Designing a nanobody against a bacterial UPF0102 protein

The target is the bacterial UPF0102 protein E6J66_14505, or possibly one domain of it. The modelled binding site comprises one face of a helix, together with a nearby loop and strand.

Target sequence: MCSSPAVSTRMRFGALGEEAAADLLRSGGYRIVARNHRCPRGEIDLIAEKGELLVFVEVRTRATGAFGGPEETVNQRKQRRVIAAARDYLAQRRGPAKAARFDVIAVVDGPQGPALTHFENAFDAGP

Starting nanobody sequence: QLQLQESGPGLVKPSETLSLTCTVSGGSVSSSGYYWGWIRQPPGKGLEWIGHIFSSGFAFYEPSLENRVTISVDTSKNQFSLKLSSVTAADTAVYYCARRDVTPNSSHRGQGTLVTVSS

Predicted complex (target, then binder):
């Protein structure tokens, strides 16, 4: 039967987080232009655009009850990987230049499924 | 404005499939930014999450139920549905359909419908 496949809880939360984040971006008027873009130095979960803005999005998901505390910060090593993948994407991209923004979408367990928080401009590319 | 109405049989025999429909008015099941889903409350117990589905058709379920549950959307009727197979007395509960906002964390649900699993 060709329906939404059942996957392990860990894999399902990852796929759930990415799909929920994509749906949130769409509801905000963004168009998803790439998913899981990878290069040797890094990767990006979602890339979206809206008008003259191109947004590189890291999706963070959490298991139920195993994680407390703040979920908003992406460590510097991960930031460098996302920035590297963004630069790789931009080098290959065709079309007019766009402003770049780096966002984080946190997916946190809730009593009736996950809840999302969108942190716009969560970090910048730096030098 | 948003109204969610559950419908379906109130009595289901063991081993059969529980089937419910939620009719949505004052909103659209096609809208992005929402999950559509089901929760239940067995007698004398707290609420139990069953699962949700995006308008895209991507569904996610409570792991203990995932091999028995299907949630689907019918955009032409502005409805979504629940099928729970191989039911037992443990599946007796008040079933609620719900809309959950992807962000912020808010939820709207129907009045609920009792489904009894009994011979």
């Amino acid at each position: 039967m060709c329906s939404s496949p059942a996957v392990s809880t860990r894999m399902r939360f990852g796929a759930l987080g990415e799909e929920a984040a994509a749906d949130l971006l769409r509801s905000g008027g963004y168009r998803i232009v790439a998913r899981n873009h990878r290069c040797p130095r890094g990767e990006i979960d979602l890339i979206a655009e809206k008008g003259e803005l191109l947004v590189f999005v890291e999706v963070r998901t959490r298991a139920t009850g195993a994680f407390g505390g703040p979920e908003e910060t992406v460590n510097q090593r991960k930031q460098r990987r996302v920035i590297a993948a963004a630069r790789d994407y931009l080098a290959q991209r065709r079309g007019p230049a766009k402003a770049a923004r780096f966002d984080v979408i946190a997916v946190v367990d809730g009593p009736q499924g996950p809840a999302l928080t969108h942190f716009e401009n969560a970090f910048d590319a730096g030098p | 404005q948003l109204q969610l109405q559950e419908s379906g049989p109130g009595l289901v025999k063991p081993s059969e499939t529980l089937s419910l429909t939620c009719t949505v008015s004052g909103g659209s099941v096609s809208s992005s930014g929402y999950y559509w889903g089901w929760i239940r409350q067995p007698p004398g117990k707290g609420l139990e999450w069953i699962g949700h589905i995006f308008s895209s058709g991507f569904a996610f379920y409570e792991p203990s139920l995932e091999n028995r549950v299907t949630i689907s959307v019918d955009t032409s009727k502005n409805q979504f549905s629940l099928k729970l197979s191989s039911v037992t007395a443990a599946d007796t509960a008040v079933y609620y359909c719900a809309r959950r906002d992807v962000t912020p964390n808010s939820s709207h649900r129907g009045q609920g419908t009792l489904v009894t699993v009994s011979s």

Numbering is sequential along each chain and follows no antibody scheme. On the target, the site's helical part spans Arg12 to Ser27, and its loop and strand span Pro111 to Thr117. All structures and effects on binding described here are computed, not measured. Each design is compared with the parent sequence, meaning the best one so far.

Design 1. In the binder's CDR2 loop, Phe54 rests against target Ala20 and Asp23, and Phe60 against target Leu16 and Pro114. Does changing Phe54 to Lys and Phe60 to Leu sacrifice binding strength?

Result: Yes, predicted strength falls sharply, and no reliable binding arrangement emerges. Burying a charge or shrinking a hydrophobic contact could each be responsible. The parent sequence stays.

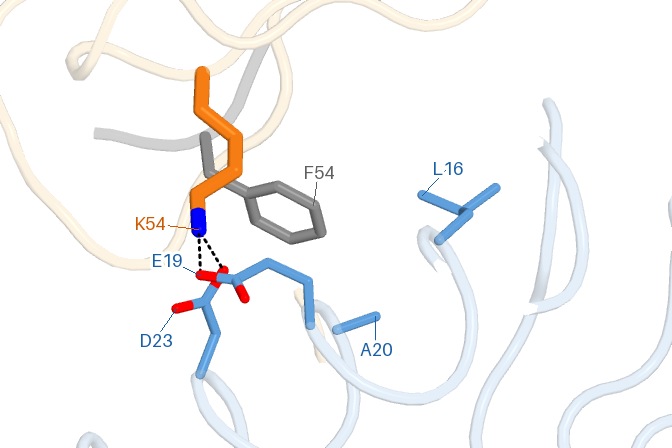
Phe54 to Lys, with the old side chain gray, the new one orange, and target Leu16, Glu19, Ala20 and Asp23 blue. The close-ups each come from a single predicted structure, whose polar contacts are dashed; the text follows the consensus of the predictions, so the two can differ.

Design 2. Binder Gly33, in CDR1, only grazes target Ser27. What does Gly33 to Thr do to affinity for the target?

Result: It leaves predicted affinity about unchanged and is not kept. Threonine finds no lasting target contact, which probably explains why the added side chain matters little.

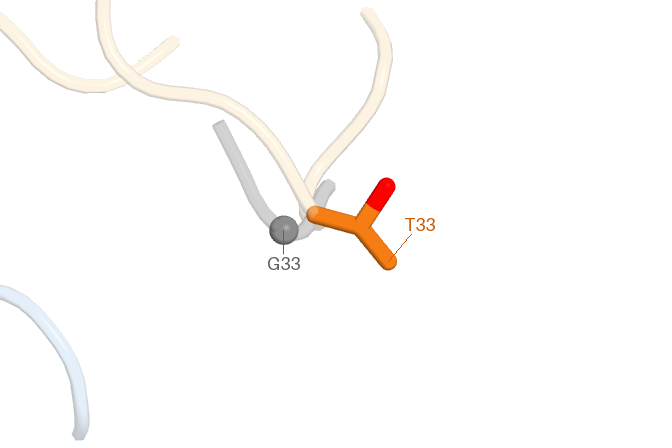
Gly33 to Thr, with the old binder overlaid on the new pose and no target residue close enough to draw.

Design 3. Neither Ala59 in the binder's CDR2 nor Thr103 in its CDR3 touches the target consistently. Does changing Ala59 to Leu and Thr103 to Val disrupt association with the target?

Result: Yes, predicted association is severely disrupted, and the pair is dropped. The binder can no longer be placed with confidence, a loss the contacts do not explain.

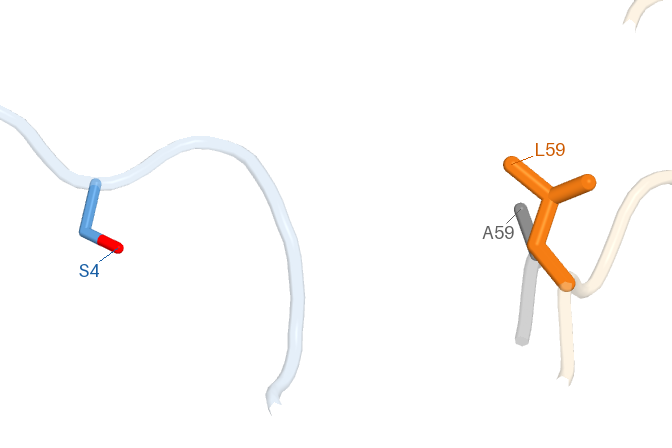
Ala59 to Leu, shown with target Ser4.

Design 4. Binder Gly33 lies at the fringe of target Ser27, while Tyr61 in CDR2 has no regular target partner. If we change Gly33 to Lys and Tyr61 to Gln, do we lose affinity?

Result: No, computed affinity is roughly kept, and the parent sequence stays. Neither new side chain engages the target steadily. Elsewhere, binder Pro63 meets target Arg12 and binder Thr103 hydrogen-bonds to the backbone of target His118, with no evident net benefit.

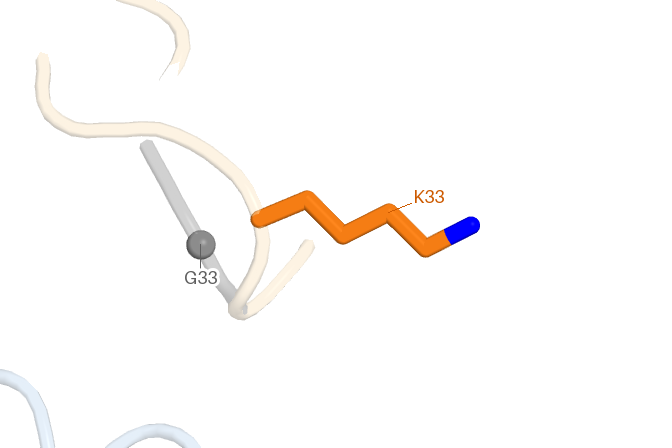
Gly33 to Lys, with the old binder overlaid on the new pose and no target residue within drawing range.

Design 5. Binder Ser32, in CDR1, sits against target Ser27. What is Ser32 to His likely to do to binding?

Result: It is predicted to enhance it, and His32 enters the parent sequence. Histidine hydrogen-bonds to target Asp23 and lies against Asp23, Arg26 and Ser27. Its polar ring seems to suit this stretch of helix by offering both a hydrogen bond and a broad surface. The binder also shifts: its His52 bonds to the backbone of target Gln112, its Phe60 reaches target Gly113, and its Ile39 leaves Gln112.

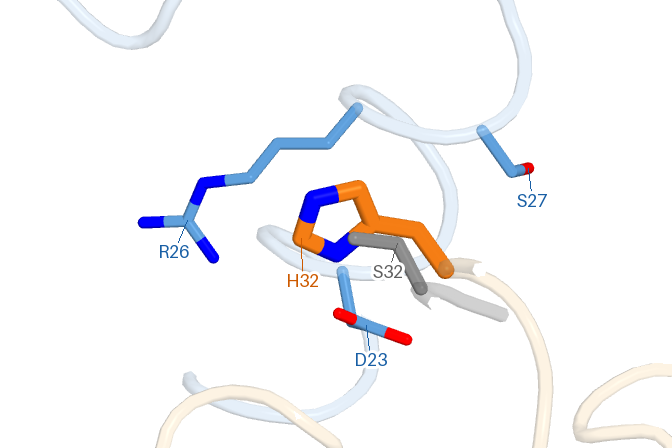
Ser32 to His, shown with target Asp23, Arg26 and Ser27.

Design 6. Binder Arg100, in CDR3, hydrogen-bonds to the backbone of target Pro114. Is Arg100 to Tyr affinity-enhancing, affinity-reducing or affinity-neutral?

Result: Strongly affinity-reducing in the prediction, with no dependable complex, so Arg100 stays. A stiff aromatic side chain probably cannot reach the backbone carbonyl as long, flexible arginine does.

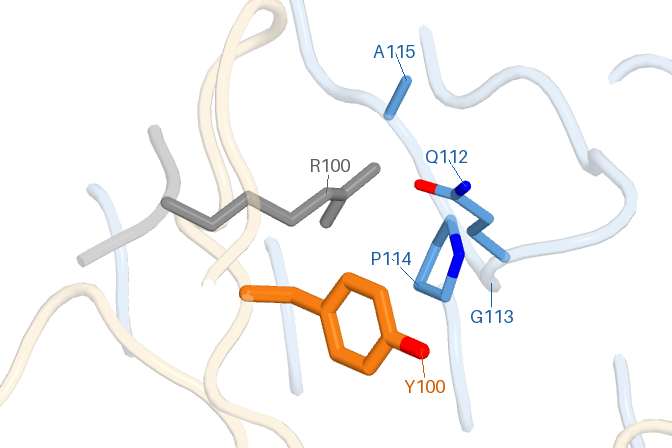
Arg100 to Tyr, shown with target Gln112, Gly113, Pro114 and Ala115.

Design 7. Binder His32 bonds to target Asp23 and also touches Arg26 and Ser27. Does His32 to Ala sacrifice binding strength?

Result: Yes, modelled strength is sacrificed, and histidine is retained. Alanine still touches target Arg26 and Ser27 but loses Asp23, suggesting that this contact is part of histidine's advantage.

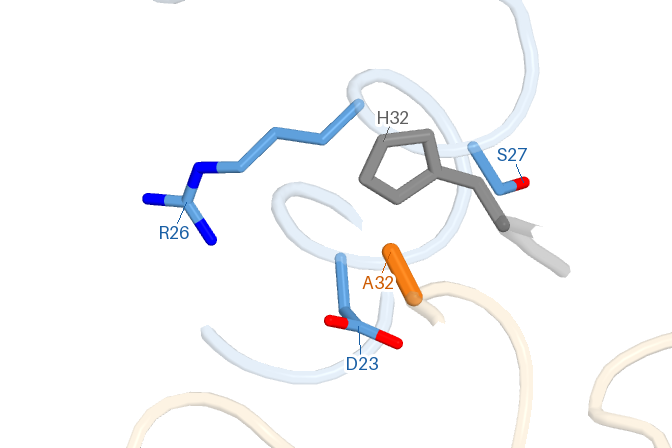
His32 to Ala, shown with target Asp23, Arg26 and Ser27.

Design 8. The backbone of binder Gly33 now hydrogen-bonds to target Asp23, and binder Phe54 covers target Leu16, Glu19, Ala20 and Asp23. What do Gly33 to Lys and Phe54 to Ser do to affinity?

Result: They greatly lower predicted affinity, leaving the binder's placement uncertain, and are discarded. Small, polar serine may leave the helix face uncovered. Lysine was tolerated in design 4, but on a different parent sequence, so it cannot be cleared here.

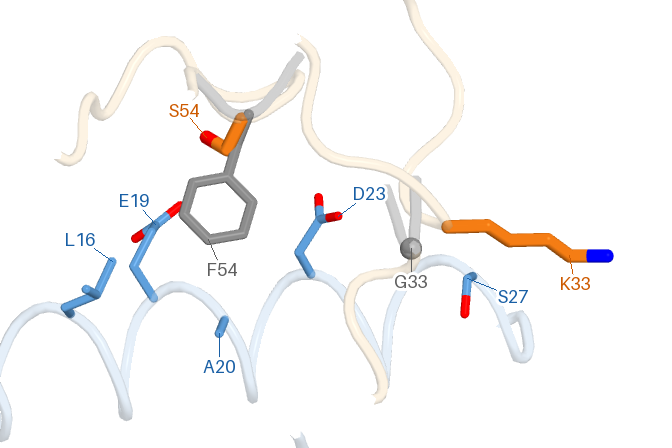
Phe54 to Ser and Gly33 to Lys, overlaid on the earlier pose with target Leu16, Glu19, Ala20, Asp23 and Ser27.

Design 9. Binder His32 meets target Asp23, Arg26 and Ser27, while binder Phe60 bridges target Leu16, Gly113 and Pro114. If we change His32 to Trp and Phe60 to Asn, do we lose affinity?

Result: Yes, predicted affinity falls steeply, no convincing complex forms, and neither replacement is kept. Tryptophan may crowd the helix, or polar asparagine may fit poorly between target Leu16 and Pro114, or both.

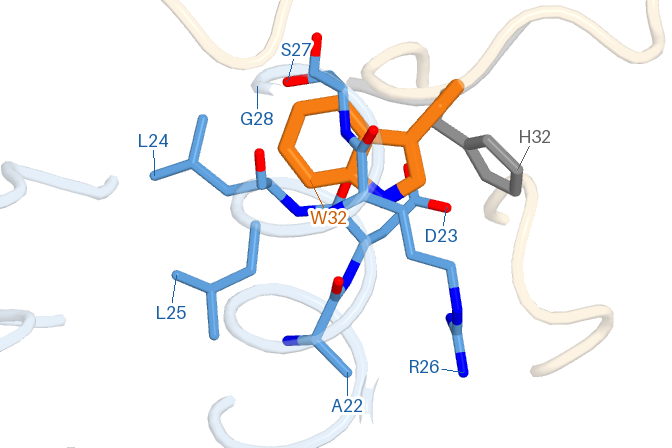
His32 to Trp, overlaid on the earlier pose with target residues Ala22 through Gly28.

Design 10. Binder His32 presents a ring nitrogen to target Asp23. What is His32 to Gln likely to do to binding?

Result: It is expected to diminish it, so the parent sequence stands. Glutamine only brushes target Arg26 and Ser27. The binder shifts, gaining some contact with the target's loop and strand but losing the hydrogen bonds made by its Gly33 and His52. The ability to hydrogen-bond is apparently insufficient without histidine's shape.

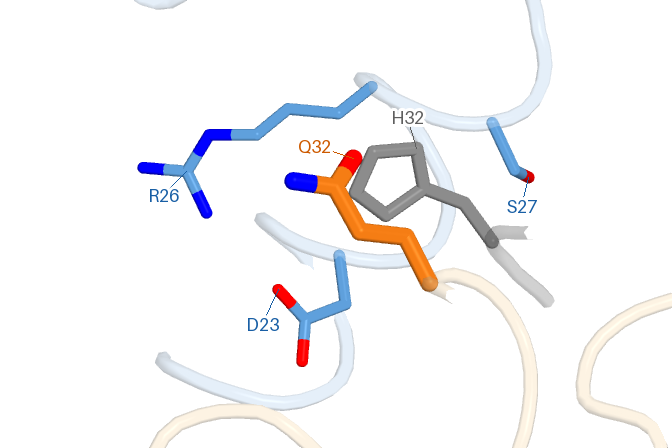
His32 to Gln, shown with target Asp23, Arg26 and Ser27.

Design 11. Binder Tyr35, in CDR1, leans on target Pro114 and hydrogen-bonds to its backbone. Is Tyr35 to Asp affinity-enhancing, affinity-reducing or affinity-neutral?

Result: It is computed to be heavily affinity-reducing, gives no trustworthy placement, and is dropped. A short, negative side chain is probably a poor partner for a nonpolar proline ring and a backbone carbonyl.

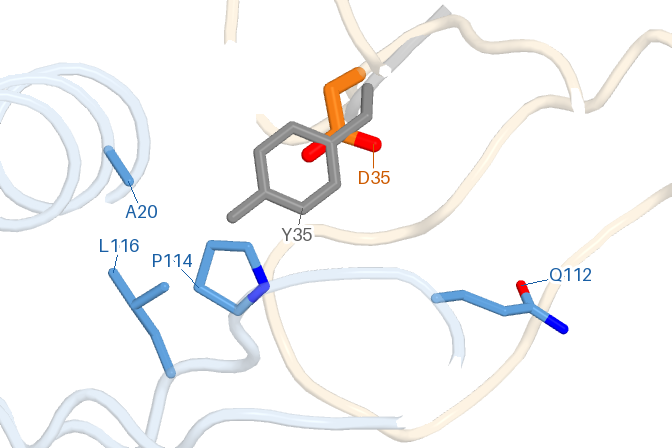
Tyr35 to Asp, shown with target Ala20, Gln112, Pro114 and Leu116.

Design 12. Binder Tyr35 holds target Pro114 as before, and Asp101 in CDR3 makes no persistent target contact. Does changing Tyr35 to Phe and Asp101 to Pro sacrifice binding strength?

Result: No, predicted strength improves, and both replacements are carried forward. Phe35 gives up the hydrogen bond but nestles against target Ala20 and Pro114. Binder His52 loses its bond to target Gln112, and binder Phe60 leaves target Gly113. A wholly nonpolar ring may suit this patch, and proline may stiffen CDR3, but their contributions cannot be separated.

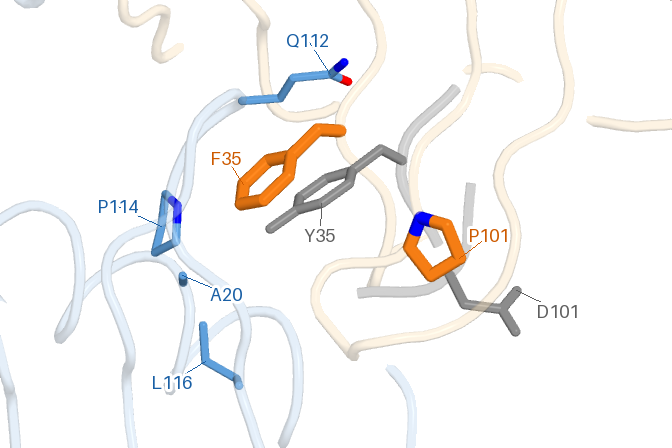
Tyr35 to Phe and Asp101 to Pro, shown with target Ala20, Gln112, Pro114 and Leu116.

Design 13. Binder His32 still engages target Asp23, Arg26 and Ser27. What does His32 to Val do to affinity for the target?

Result: It lowers predicted affinity by a wide margin and is not adopted. Valine keeps target Arg26 and Ser27 but loses Asp23, probably a large part of the cost. Binder Phe58 also leaves target Leu16, and a new backbone hydrogen bond between binder Ala59 and target Thr9 does not compensate.

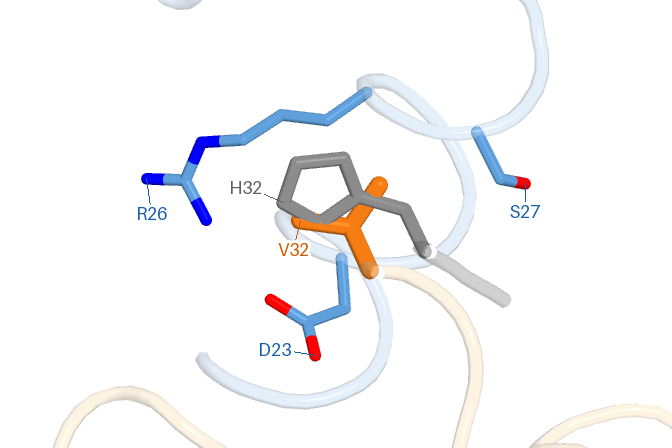
His32 to Val, shown with target Asp23, Arg26 and Ser27.

Design 14. In CDR2, binder Phe54 spans target Leu16, Glu19, Ala20 and Asp23, and binder Phe58 shares the first two. Does changing Phe54 to Leu and Phe58 to Thr disrupt association with the target?

Result: No, modelled association is promoted, and both join the parent sequence. Leu54 keeps target Glu19, Ala20 and Asp23, Thr58 keeps Glu19, and binder framework residue Trp49 gains target Gly113. Although both replacements give up target Leu16, smaller side chains may let the binder settle better. Neither can be credited alone.

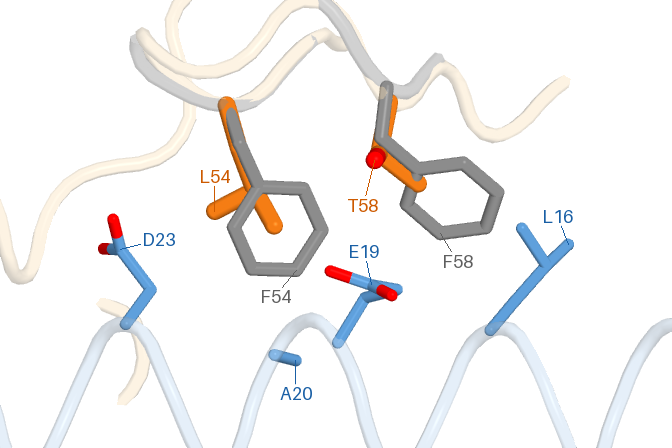
Phe54 to Leu and Phe58 to Thr, with the old binder overlaid on the new pose beside target Leu16, Glu19, Ala20 and Asp23.

Design 15. Binder Tyr34, in CDR1, just skims target Asp23, and binder Thr58 rests on target Glu19. If we change Tyr34 to Asp and Thr58 to Val, do we lose affinity?

Result: Yes, predicted affinity falls, and the parent sequence stays. Val58 still meets target Glu19, but binder Leu54 no longer does. The new aspartate may repel target Asp23, or valine may suit charged Glu19 less well than threonine does.

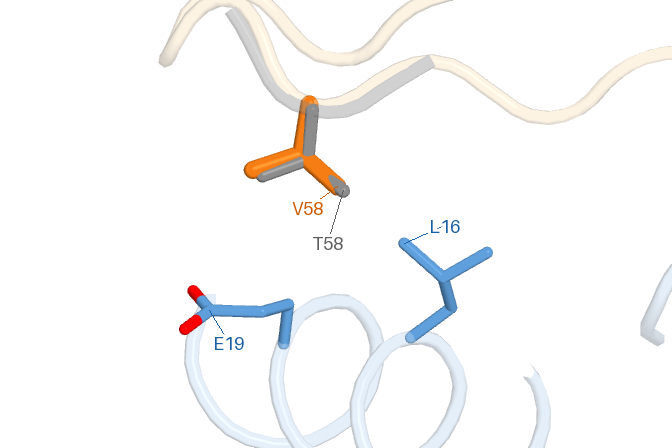
Thr58 to Val, shown with target Leu16 and Glu19.

The best overall is design 14, predicted to bind far better than the starting nanobody, with a confidently modelled interface. It carries Ser32 to His, Tyr35 to Phe, Phe54 to Leu, Phe58 to Thr and Asp101 to Pro.

Final sequence: QLQLQESGPGLVKPSETLSLTCTVSGGSVSSHGYFWGWIRQPPGKGLEWIGHILSSGTAFYEPSLENRVTISVDTSKNQFSLKLSSVTAADTAVYYCARRPVTPNSSHRGQGTLVTVSS

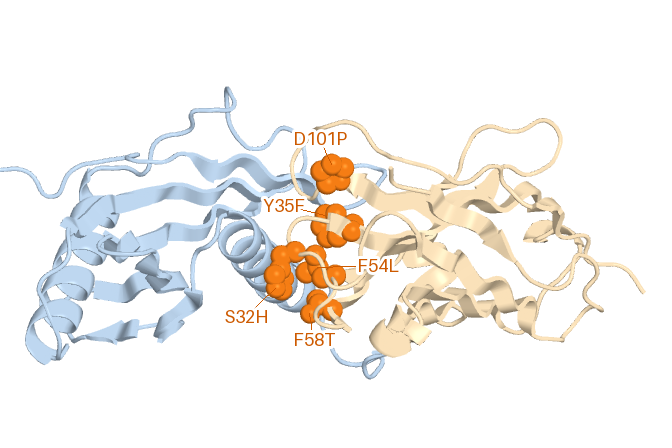
The final complex, with the target pale blue, the binder pale orange, and side chains that differ from the start as orange spheres.

Along the target's helix, the predictions favor histidine at binder position 32, which joins the Gly33 backbone in bonding to target Asp23. They also favor a hydrophobic residue at binder position 54, where leucine suffices when paired with Thr58. Around target Pro114, they favor the binder's Phe35 and Phe60 rings, the former tested only alongside Pro101. Binder Trp49 lies against the target's loop, binder Arg100 bonds to the backbone of target Gln112 and Pro114, and binder Val102 touches target Leu24 while pairing with the backbone of target Leu116.

The predictions argue against replacing binder His32 with Ala, Gln or Val, and against Asp at 35 or Tyr at 100. Less certainly, because these came in pairs, they disfavor Lys or Ser at 54, removing the ring at 60, Leu59 with Val103, and Asp34 with Val58.